# Minibinder variants against rice KxDL motif-containing protein LO9-177

Target, LO9-177 from Oryza sativa subsp. indica: MEKSPPETAAAAAEVAARFRSLVDTGDIGAIRQTQHLILGRLQDSNAVLTHFNEYSEQCFAEVSNDFASKTRLLKSMKDDLDHIFLKLRSMKSRLAATYPDAFPDGAMAKTMDQRPDLESPLD

Starting binder, 65 residues: SQLADVRAVASVLNKIEASFIELAPVGGSAGITGGDDYDEFLRLARNYKEYKAEFDKTVERAANN

The two are predicted to dock like this:
């Protein structure tokens, strides 16, 4: 298949801009800063929870139940997010097979960059 | 282990963000202006933003208790 004419290149630039507007680079930076601040607050909350053991067992029991509920929610979110990530990997593979010229170093480099099993889970 | 669960979700969110940043220009260069892949990309981006917002709220509430 031939490459599209210049009008299609302008439409392609618009599509890229639409994708970027959905995942704004500024938003990504703010998301990372927010995640870092929230993780720091969780560590501070652990210190507060430890202090609660000195004051009231009833307060500790209520806080422990709240953490257990949030743990279930977080695991459910992770499962759903894992599916989103897998769908994105599948889409990348389809696009790399169909439009290898759209990738900077070709489909092979991008496919290999998906790393077979070098994940670093915290477990 | 609650911190481990938070870190696991944040890790997947970071991988999803990286995938969106990588794929958005590819869609433009490939001339994808509609169809199944375009619609799926937009749906996944919207779902991601919703889960990210819910994650931030959930962790912020836990940190503030």
């Amino acid at each position: 298949m031939e490459k599209s004419p210049p009008e299609t290149a302008a439409a392609a630039a618009e599509v890229a801009a639409r994708f970027r507007s959905l995942v704004d680079t500024g938003d990504i930076g703010a998301i990372r800063q927010t995640q870092h601040l929230i993780l720091g607050r969780l560590q501070d909350s652990n210190a507060v929870l430890t202090h609660f053991n000195e004051y009231s067992e009833q307060c500790f029991a209520e806080v422990s139940n709240d953490f257990a509920s949030k743990t279930r929610l977080l695991k459910s979110m992770k499962d759903d997010l894992d599916h989103i990530f897998l769908k994105l990997r599948s889409m990348k593979s389809r696009l790399a097979a169909t439009y290898p010229d759209a990738f900077p170093d070709g489909a092979m480099a991008k496919t290999m960059d998906q790393r077979p099993d070098l994940e670093s889970p915290l477990d | 282990s609650q911190l481990a669960d938070v870190r696991a979700v944040a890790s997947v969110l970071n991988k999803i963000e990286a995938s969106f940043i990588e794929l958005a220009p590819v869609g433009g260069s490939a001339g994808i202006t509609g169809g199944d892949d375009y619609d799926e990309f937009l749906r996944l981006a919207r779902n991601y933003k919703e889960y990210k917002a819910e994650f931030d709220k959930t962790v912020e509430r836990a940190a503030n208790n």

All structures and outcomes described here were predicted by computation, and none was checked in an experiment.

The binder's two helices lay along a mostly helical stretch of the target, from Phe67 to Phe103. There the target presented a hydrophobic stripe (Leu74, Met77, Leu81, Ile84, Phe85, Leu88, Met91 and Leu95), bordered by Asp80 and by basic residues including Lys70, Lys75, Lys78, Lys87, Lys92 and Arg94. The starting binder also touched target residues between Val15 and Leu42. It served as the first running best, and each variant was made from, and compared with, the running best of the time.

1. The prediction was that Ala24Tyr with Tyr51Lys left binding about the same. Binder Ala24 had only grazed target Phe19, whereas the tyrosine lay against target Val15, Phe19, Ile38 and Leu42. Binder Lys51 replaced a hydrogen bond to target Asp80 with a salt bridge, keeping target Leu81 and Ile84 but losing Met77. The binder shifted, and gains and losses may have cancelled. Neither substitution was kept.

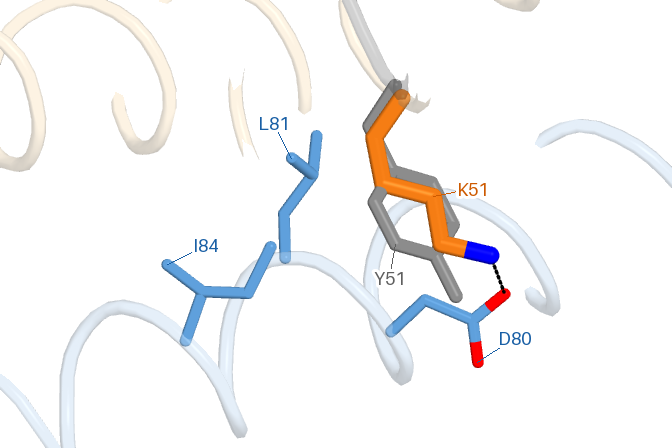
Tyr51Lys, with the old side chain in gray, the new one in orange, and target Asp80, Leu81 and Ile84 in blue. Only one of the repeated predictions is pictured each time, with dashes for its possible hydrogen bonds; the text goes by what most predictions agree on, which may be fewer bonds.

2. Following Val9Ile and Lys49Arg, the complex showed impaired predicted binding, and both were dropped. Binder Val9 had rested on target Leu74 and Lys78, while binder Lys49 had no consistent partner. The larger isoleucine may have crowded a close fit, but the variant could not be placed reliably, so the cause remained open.

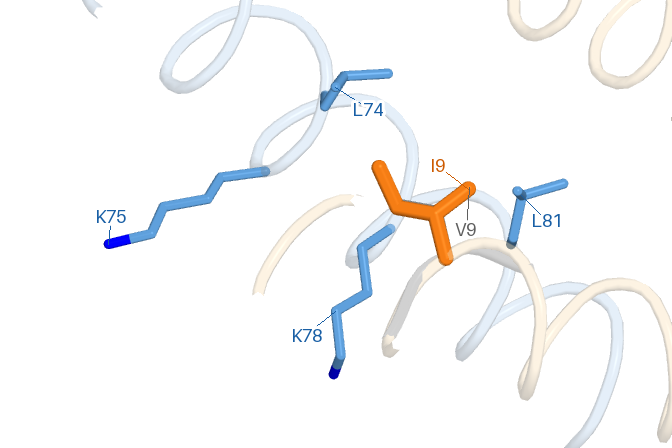
Val9Ile, with target Leu74, Lys75, Lys78 and Leu81.

3. For the Glu40Asp and Lys52Leu variant, binding was predicted to deteriorate. Binder Glu40 had touched target Met91 and formed a salt bridge with Arg94, and binder Lys52 had lain against target Ile31 and Gln35. One substitution shortened an acid and the other removed a charge, but the new arrangement was too uncertain to show which mattered. The pair was discarded.

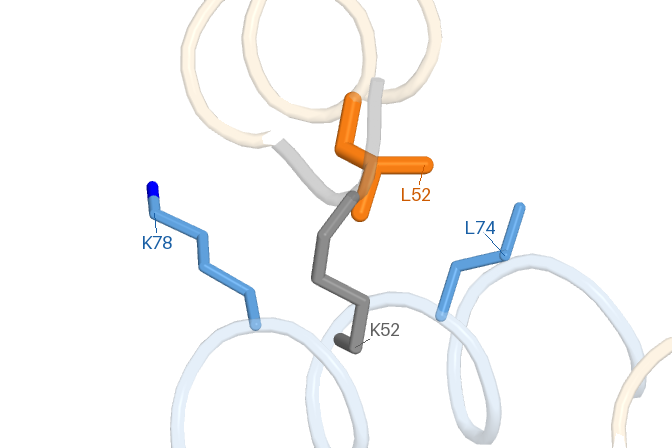
Lys52Leu, with target Leu74 and Lys78.

4. Ile16Phe with Ala30Ile was expected to weaken binding and was not retained. Binder Ile16 had sat in the middle of the stripe, among target Leu81, Ile84, Phe85 and Leu88, and binder Ala30 had met target Tyr99. Both replacements added bulk where the surfaces already touched, so crowding was plausible, although no dependable pose emerged to confirm it.

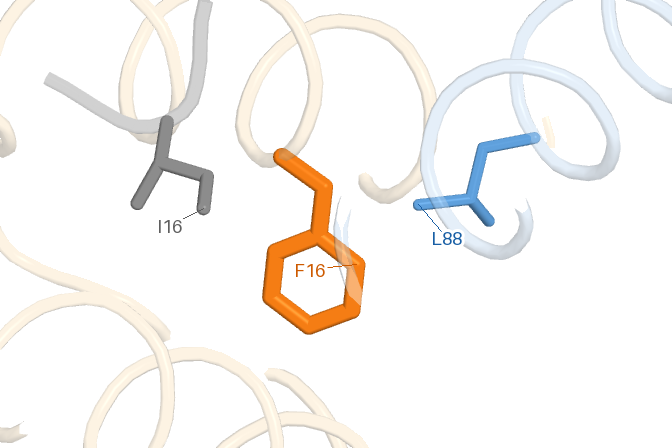
Ile16Phe, with target Leu88.

5. Following Gly28Ile and Phe41Ile, modelled binding was weaker, and neither was kept. Binder Gly28 had skimmed target Ala12, Val15 and Ala16, and binder Phe41 had contacted target Phe19 and Met91. The new contacts could not be assigned. Either the added bulk at position 28 or the loss of the broad aromatic ring at 41 could have been responsible.

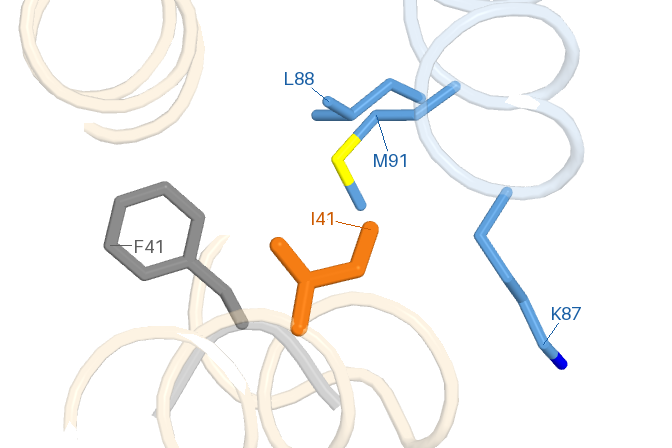
Phe41Ile, with target Lys87, Leu88 and Met91.

6. For the Gln2Val and Ala4Pro variant, computed binding deteriorated, so the starting design stood. Binder Gln2 had leaned on target Phe67, and binder Ala4 had made no lasting contact. The variant's position on the target was unclear. Proline lacks a backbone amide hydrogen and may have disturbed the start of helix 1, though it was not tried alone.

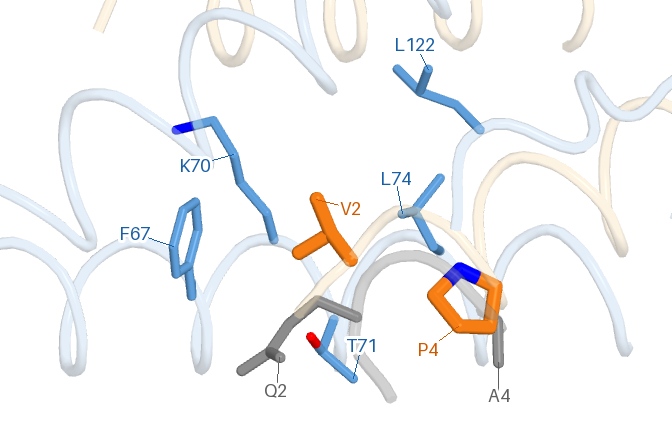
Gln2Val and Ala4Pro, with target Phe67, Lys70, Thr71, Leu74 and Leu122.

7. The prediction for Phe20Leu was essentially unchanged binding. Leucine met target Leu88 as phenylalanine had, suggesting that this contact did not need a ring. As the binder shifted, its Leu23 reached target Met91 and Phe103, but its Ser29 left target Ala102 and its Glu40 lost the salt bridge to target Arg94. The substitution was not carried forward.

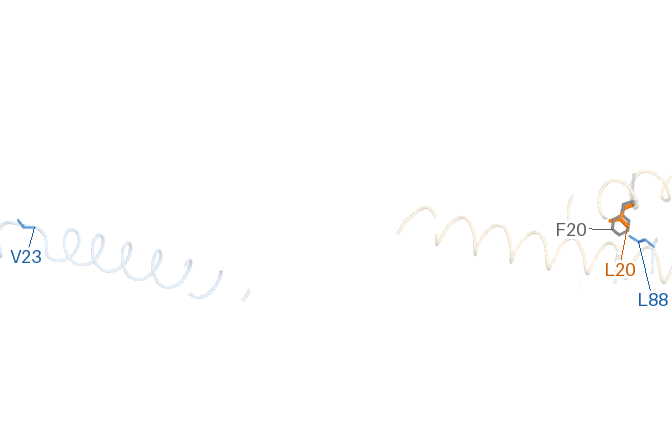
Phe20Leu, with target Val23 and Leu88.

8. Following Glu40Asp alone, predicted binding stayed about level, and the glutamate was retained. The pose was too doubtful to tell whether the shorter acid still reached target Met91 and Arg94, so contacts did not explain the result. It did suggest that the loss in variant 3 came from Lys52Leu or from the combination.

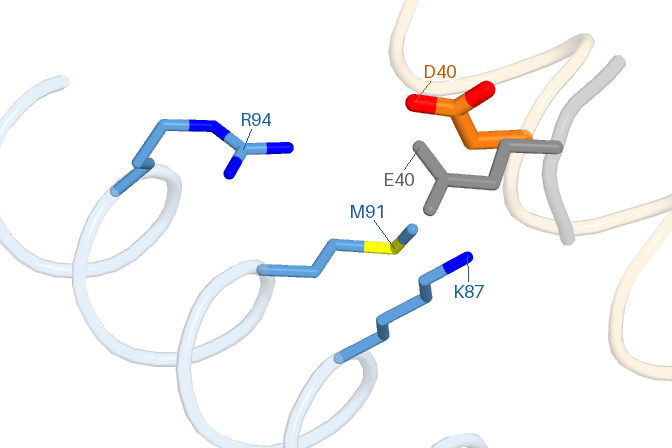
Glu40Asp, with target Lys87, Met91 and Arg94.

9. For the Glu54Met and Phe55Met variant, binding was expected to worsen. These neighbours on binder helix 2 had covered target Met77 and Leu74, respectively. Flexible methionines may have been poor substitutes for a rigid ring and for an acid facing a basic region, but the model gave no trustworthy placement. Both were dropped.

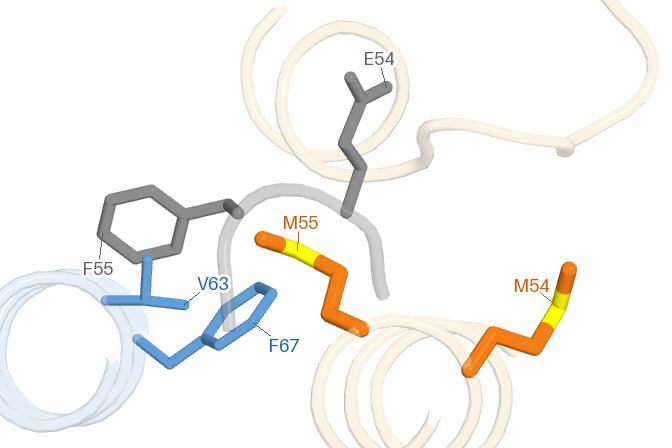
Phe55Met and Glu54Met, with target Val63 and Phe67.

10. Glu17Lys with Leu44Asp was predicted to weaken binding and was set aside. Binder Glu17 had only brushed target Ile28, Ile31 and Arg32, whereas binder Leu44 had nestled among target Ile84, Lys87 and Leu88. Burying a carboxylate against the stripe seemed the likelier cost, though the new contacts were unresolved and the charge reversal at position 17 could have contributed.

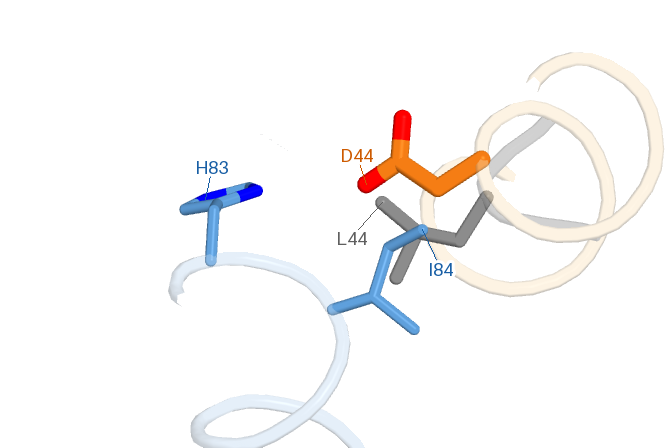
Leu44Asp, with target His83 and Ile84.

11. Following Ser19Glu and Ala62Ile, the complex showed greatly improved predicted binding. Binder Ser19 had touched only target Leu88, while glutamate also lay along target Phe85 and formed a salt bridge with Lys92. Binder Ala62 had scarcely reached target Phe67, and isoleucine instead rested on target Lys70. The binder shifted, bringing its Val9, Leu23 and Thr58 onto target Met77, Phe103 and Leu74, respectively. Both longer side chains plausibly filled gaps, with the acid also matching a basic edge, but their shares could not be separated. This variant became the running best.

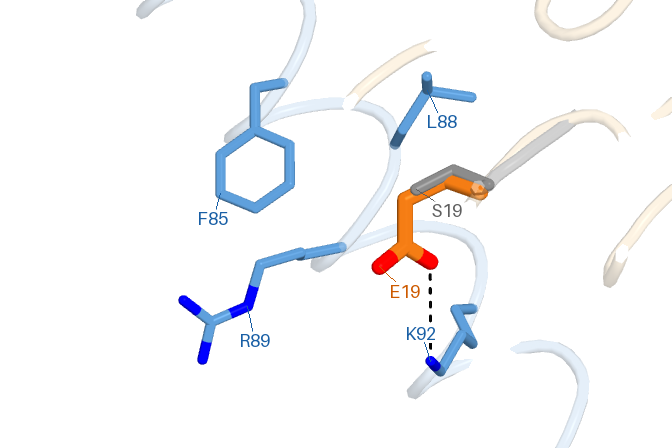
Ser19Glu, with target Phe85, Leu88, Arg89 and Lys92.

12. For the Arg61Glu variant, modelled binding improved slightly. Binder Arg61 had lain against target Lys70, putting like charges together. Glutamate kept that contact and added a salt bridge, which probably accounted for the gain. Nearby, binder Thr58 picked up target Lys70 and binder Phe55 lost target Met77. The substitution joined the running best.

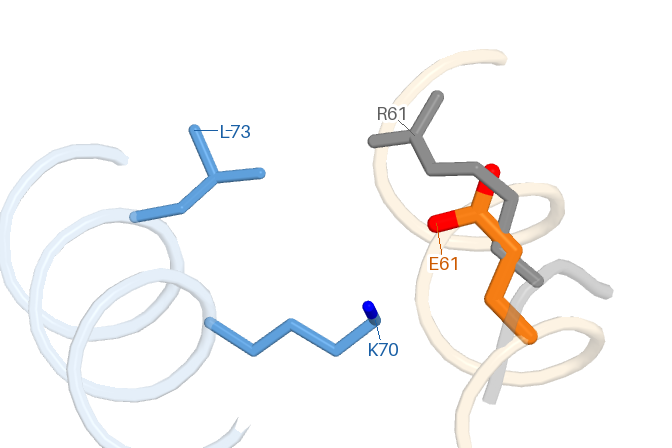
Arg61Glu, with target Lys70 and Leu73.

13. The expectation was that Gln2Val with Asn47Ala left binding much as it was. Binder Val2 sat on target Phe67 as glutamine had, and binder position 47 stayed at the fringe of target Ile84. The similar contacts fitted the similar outcome, and the running best stood.

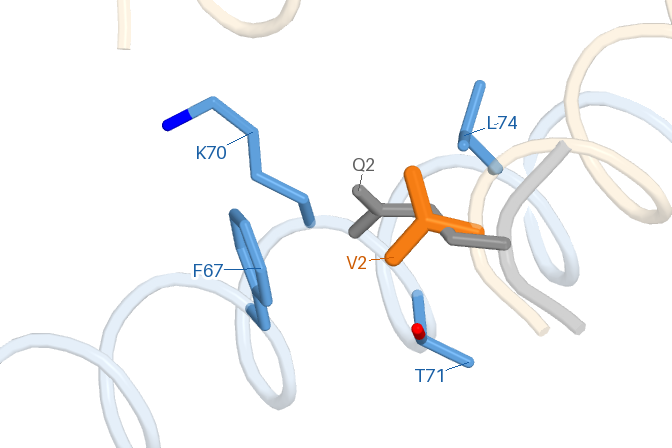
Gln2Val, with target Phe67, Lys70, Thr71 and Leu74.

14. Following Ala30Lys and Asn47Ala, computed binding was about the same. Binder Lys30 kept target Tyr99, added Ala102 and formed a salt bridge with Asp101, while binder Ala47 again only grazed target Ile84. Elsewhere, binder Leu3 and Glu22 gained contacts as binder Gln2 and Ser29 lost theirs. A salt bridge at the rim may have been too exposed to water to add much. Neither substitution was kept.

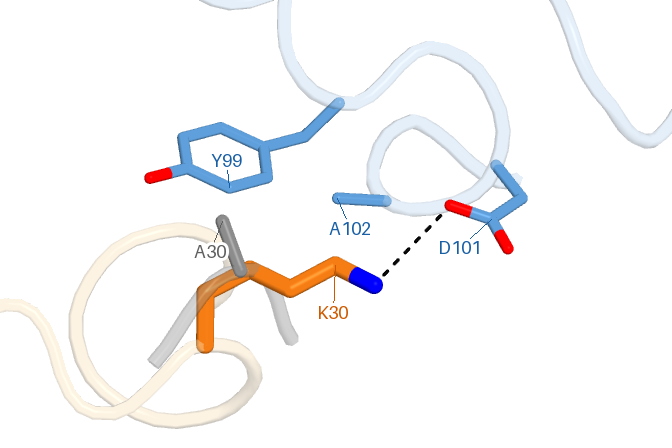
Ala30Lys, with target Tyr99, Asp101 and Ala102.

15. For the Gln2Ile variant, binding was predicted to persist roughly unchanged, and it was not adopted. Isoleucine met target Phe67 just as glutamine and valine had, suggesting a tolerant position. Binder Lys15 gained a salt bridge to target Asp123 and binder Glu22 reached target Ala107, while binder Val6 left target Leu74.

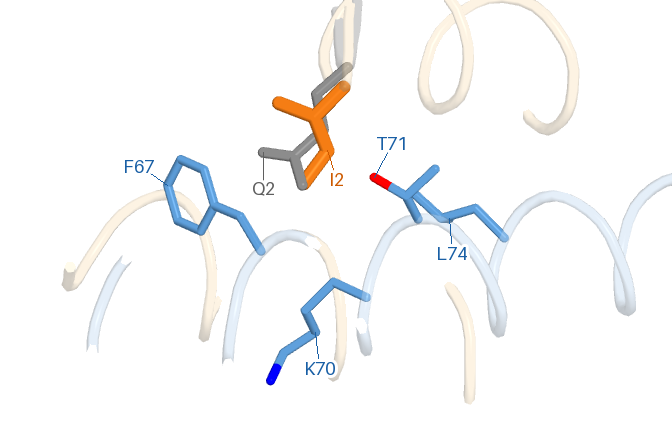
Gln2Ile, with target Phe67, Lys70, Thr71 and Leu74.

16. The prediction was that Thr58Ile with Ile62Leu probably weakened binding. Binder position 58 kept target Leu74 but exchanged Lys70 for Leu73, and binder Leu62 remained on target Lys70. Binder Val6 lost target Leu74, while contacts appeared near the target's C-terminus. The fit around target Lys70 may have suffered, but the contacts gave no clear explanation. Both were dropped.

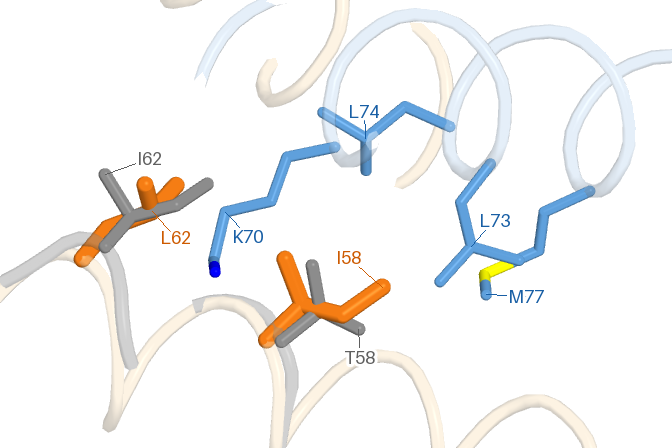
Thr58Ile and Ile62Leu, with target Lys70, Leu73, Leu74 and Met77.

17. Following Val26Lys and Asp37Glu, the complex showed weaker predicted binding, and the running best stood. Binder Lys26 still touched target Phe103, and binder Glu37 preserved the salt bridge to target Arg94. Binder Ser29 and Leu44 lost target Ala102 and Ile84, respectively, although contacts formed near the target's C-terminus. A charge beside a hydrophobic patch may have been costly, but the longer acid could not be ruled out.

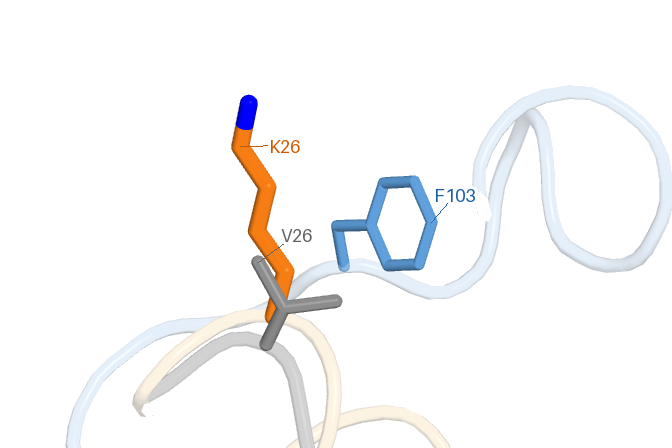
Val26Lys, with target Phe103.

18. For the Gln2Val and Gly27Phe variant, predicted binding improved slightly. Binder Gly27 had made no stable contact, whereas phenylalanine covered target Met91 and Leu95. Binder Val2 stayed on target Phe67. Since Gln2Val had been part of a neutral pair in variant 13, the added cover of the stripe was the likelier cause, although Gly27Phe was never tried alone. Both were kept.

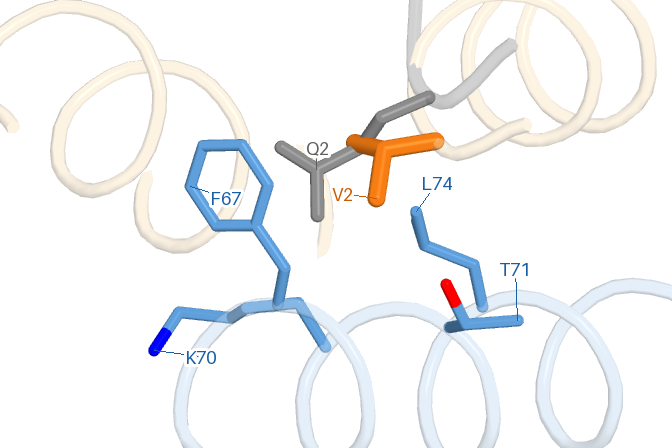
Gln2Val, with target Phe67, Lys70, Thr71 and Leu74.

Variant 18 was the best design overall, carrying Gln2Val, Ser19Glu, Gly27Phe, Arg61Glu and Ala62Ile. Its predicted binding was far better than that of the start, and its interface was modelled with moderate confidence.

Final binder: SVLADVRAVASVLNKIEAEFIELAPVFGSAGITGGDDYDEFLRLARNYKEYKAEFDKTVEEIANN

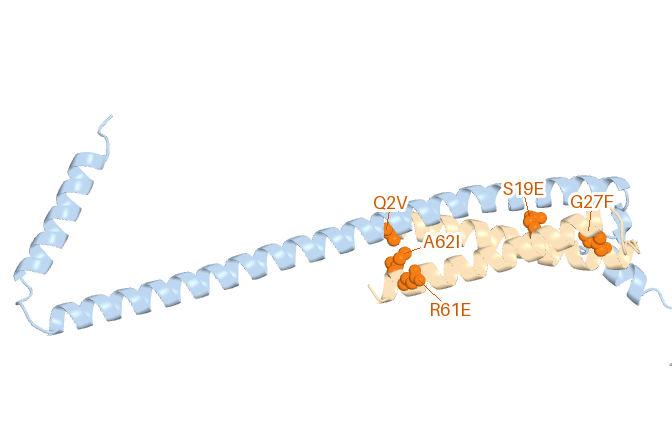
The final complex, with the target in pale blue, the binder in pale orange, and side chains that differ from the start as orange spheres.

The predictions favored a binder that covered the target's hydrophobic stripe with nonpolar side chains. On helix 1, binder Val9, Val12, Leu13, Ile16 and Phe20 followed it from target Leu74 to Leu88, and binder Val26 and Phe27 continued over target Met91, Leu95 and Phe103. On helix 2, binder Phe41, Leu44, Tyr51 and Phe55 ran back along it, with binder Thr58 and Ile62 against target Lys70. Acids were favored opposite the basic border: binder Glu19 and Glu22 at target Lys92, binder Glu61 at target Lys70, binder Asp5 at target Lys75, and binder Asp37 at target Arg94.

The binder tolerated glutamine, valine or isoleucine at position 2, leucine at 20 and aspartate at 40, and new salt bridges to target Asp101 or Asp123 brought no evident benefit. The predictions disfavored variants that put charge at hydrophobic binder positions 26 or 44, enlarged the side chains at 9 or 16, removed the rings at 41 or 55, or placed leucine at 52 or proline at 4. Each of those changes came with a second substitution, so they stood as cautions rather than isolated effects.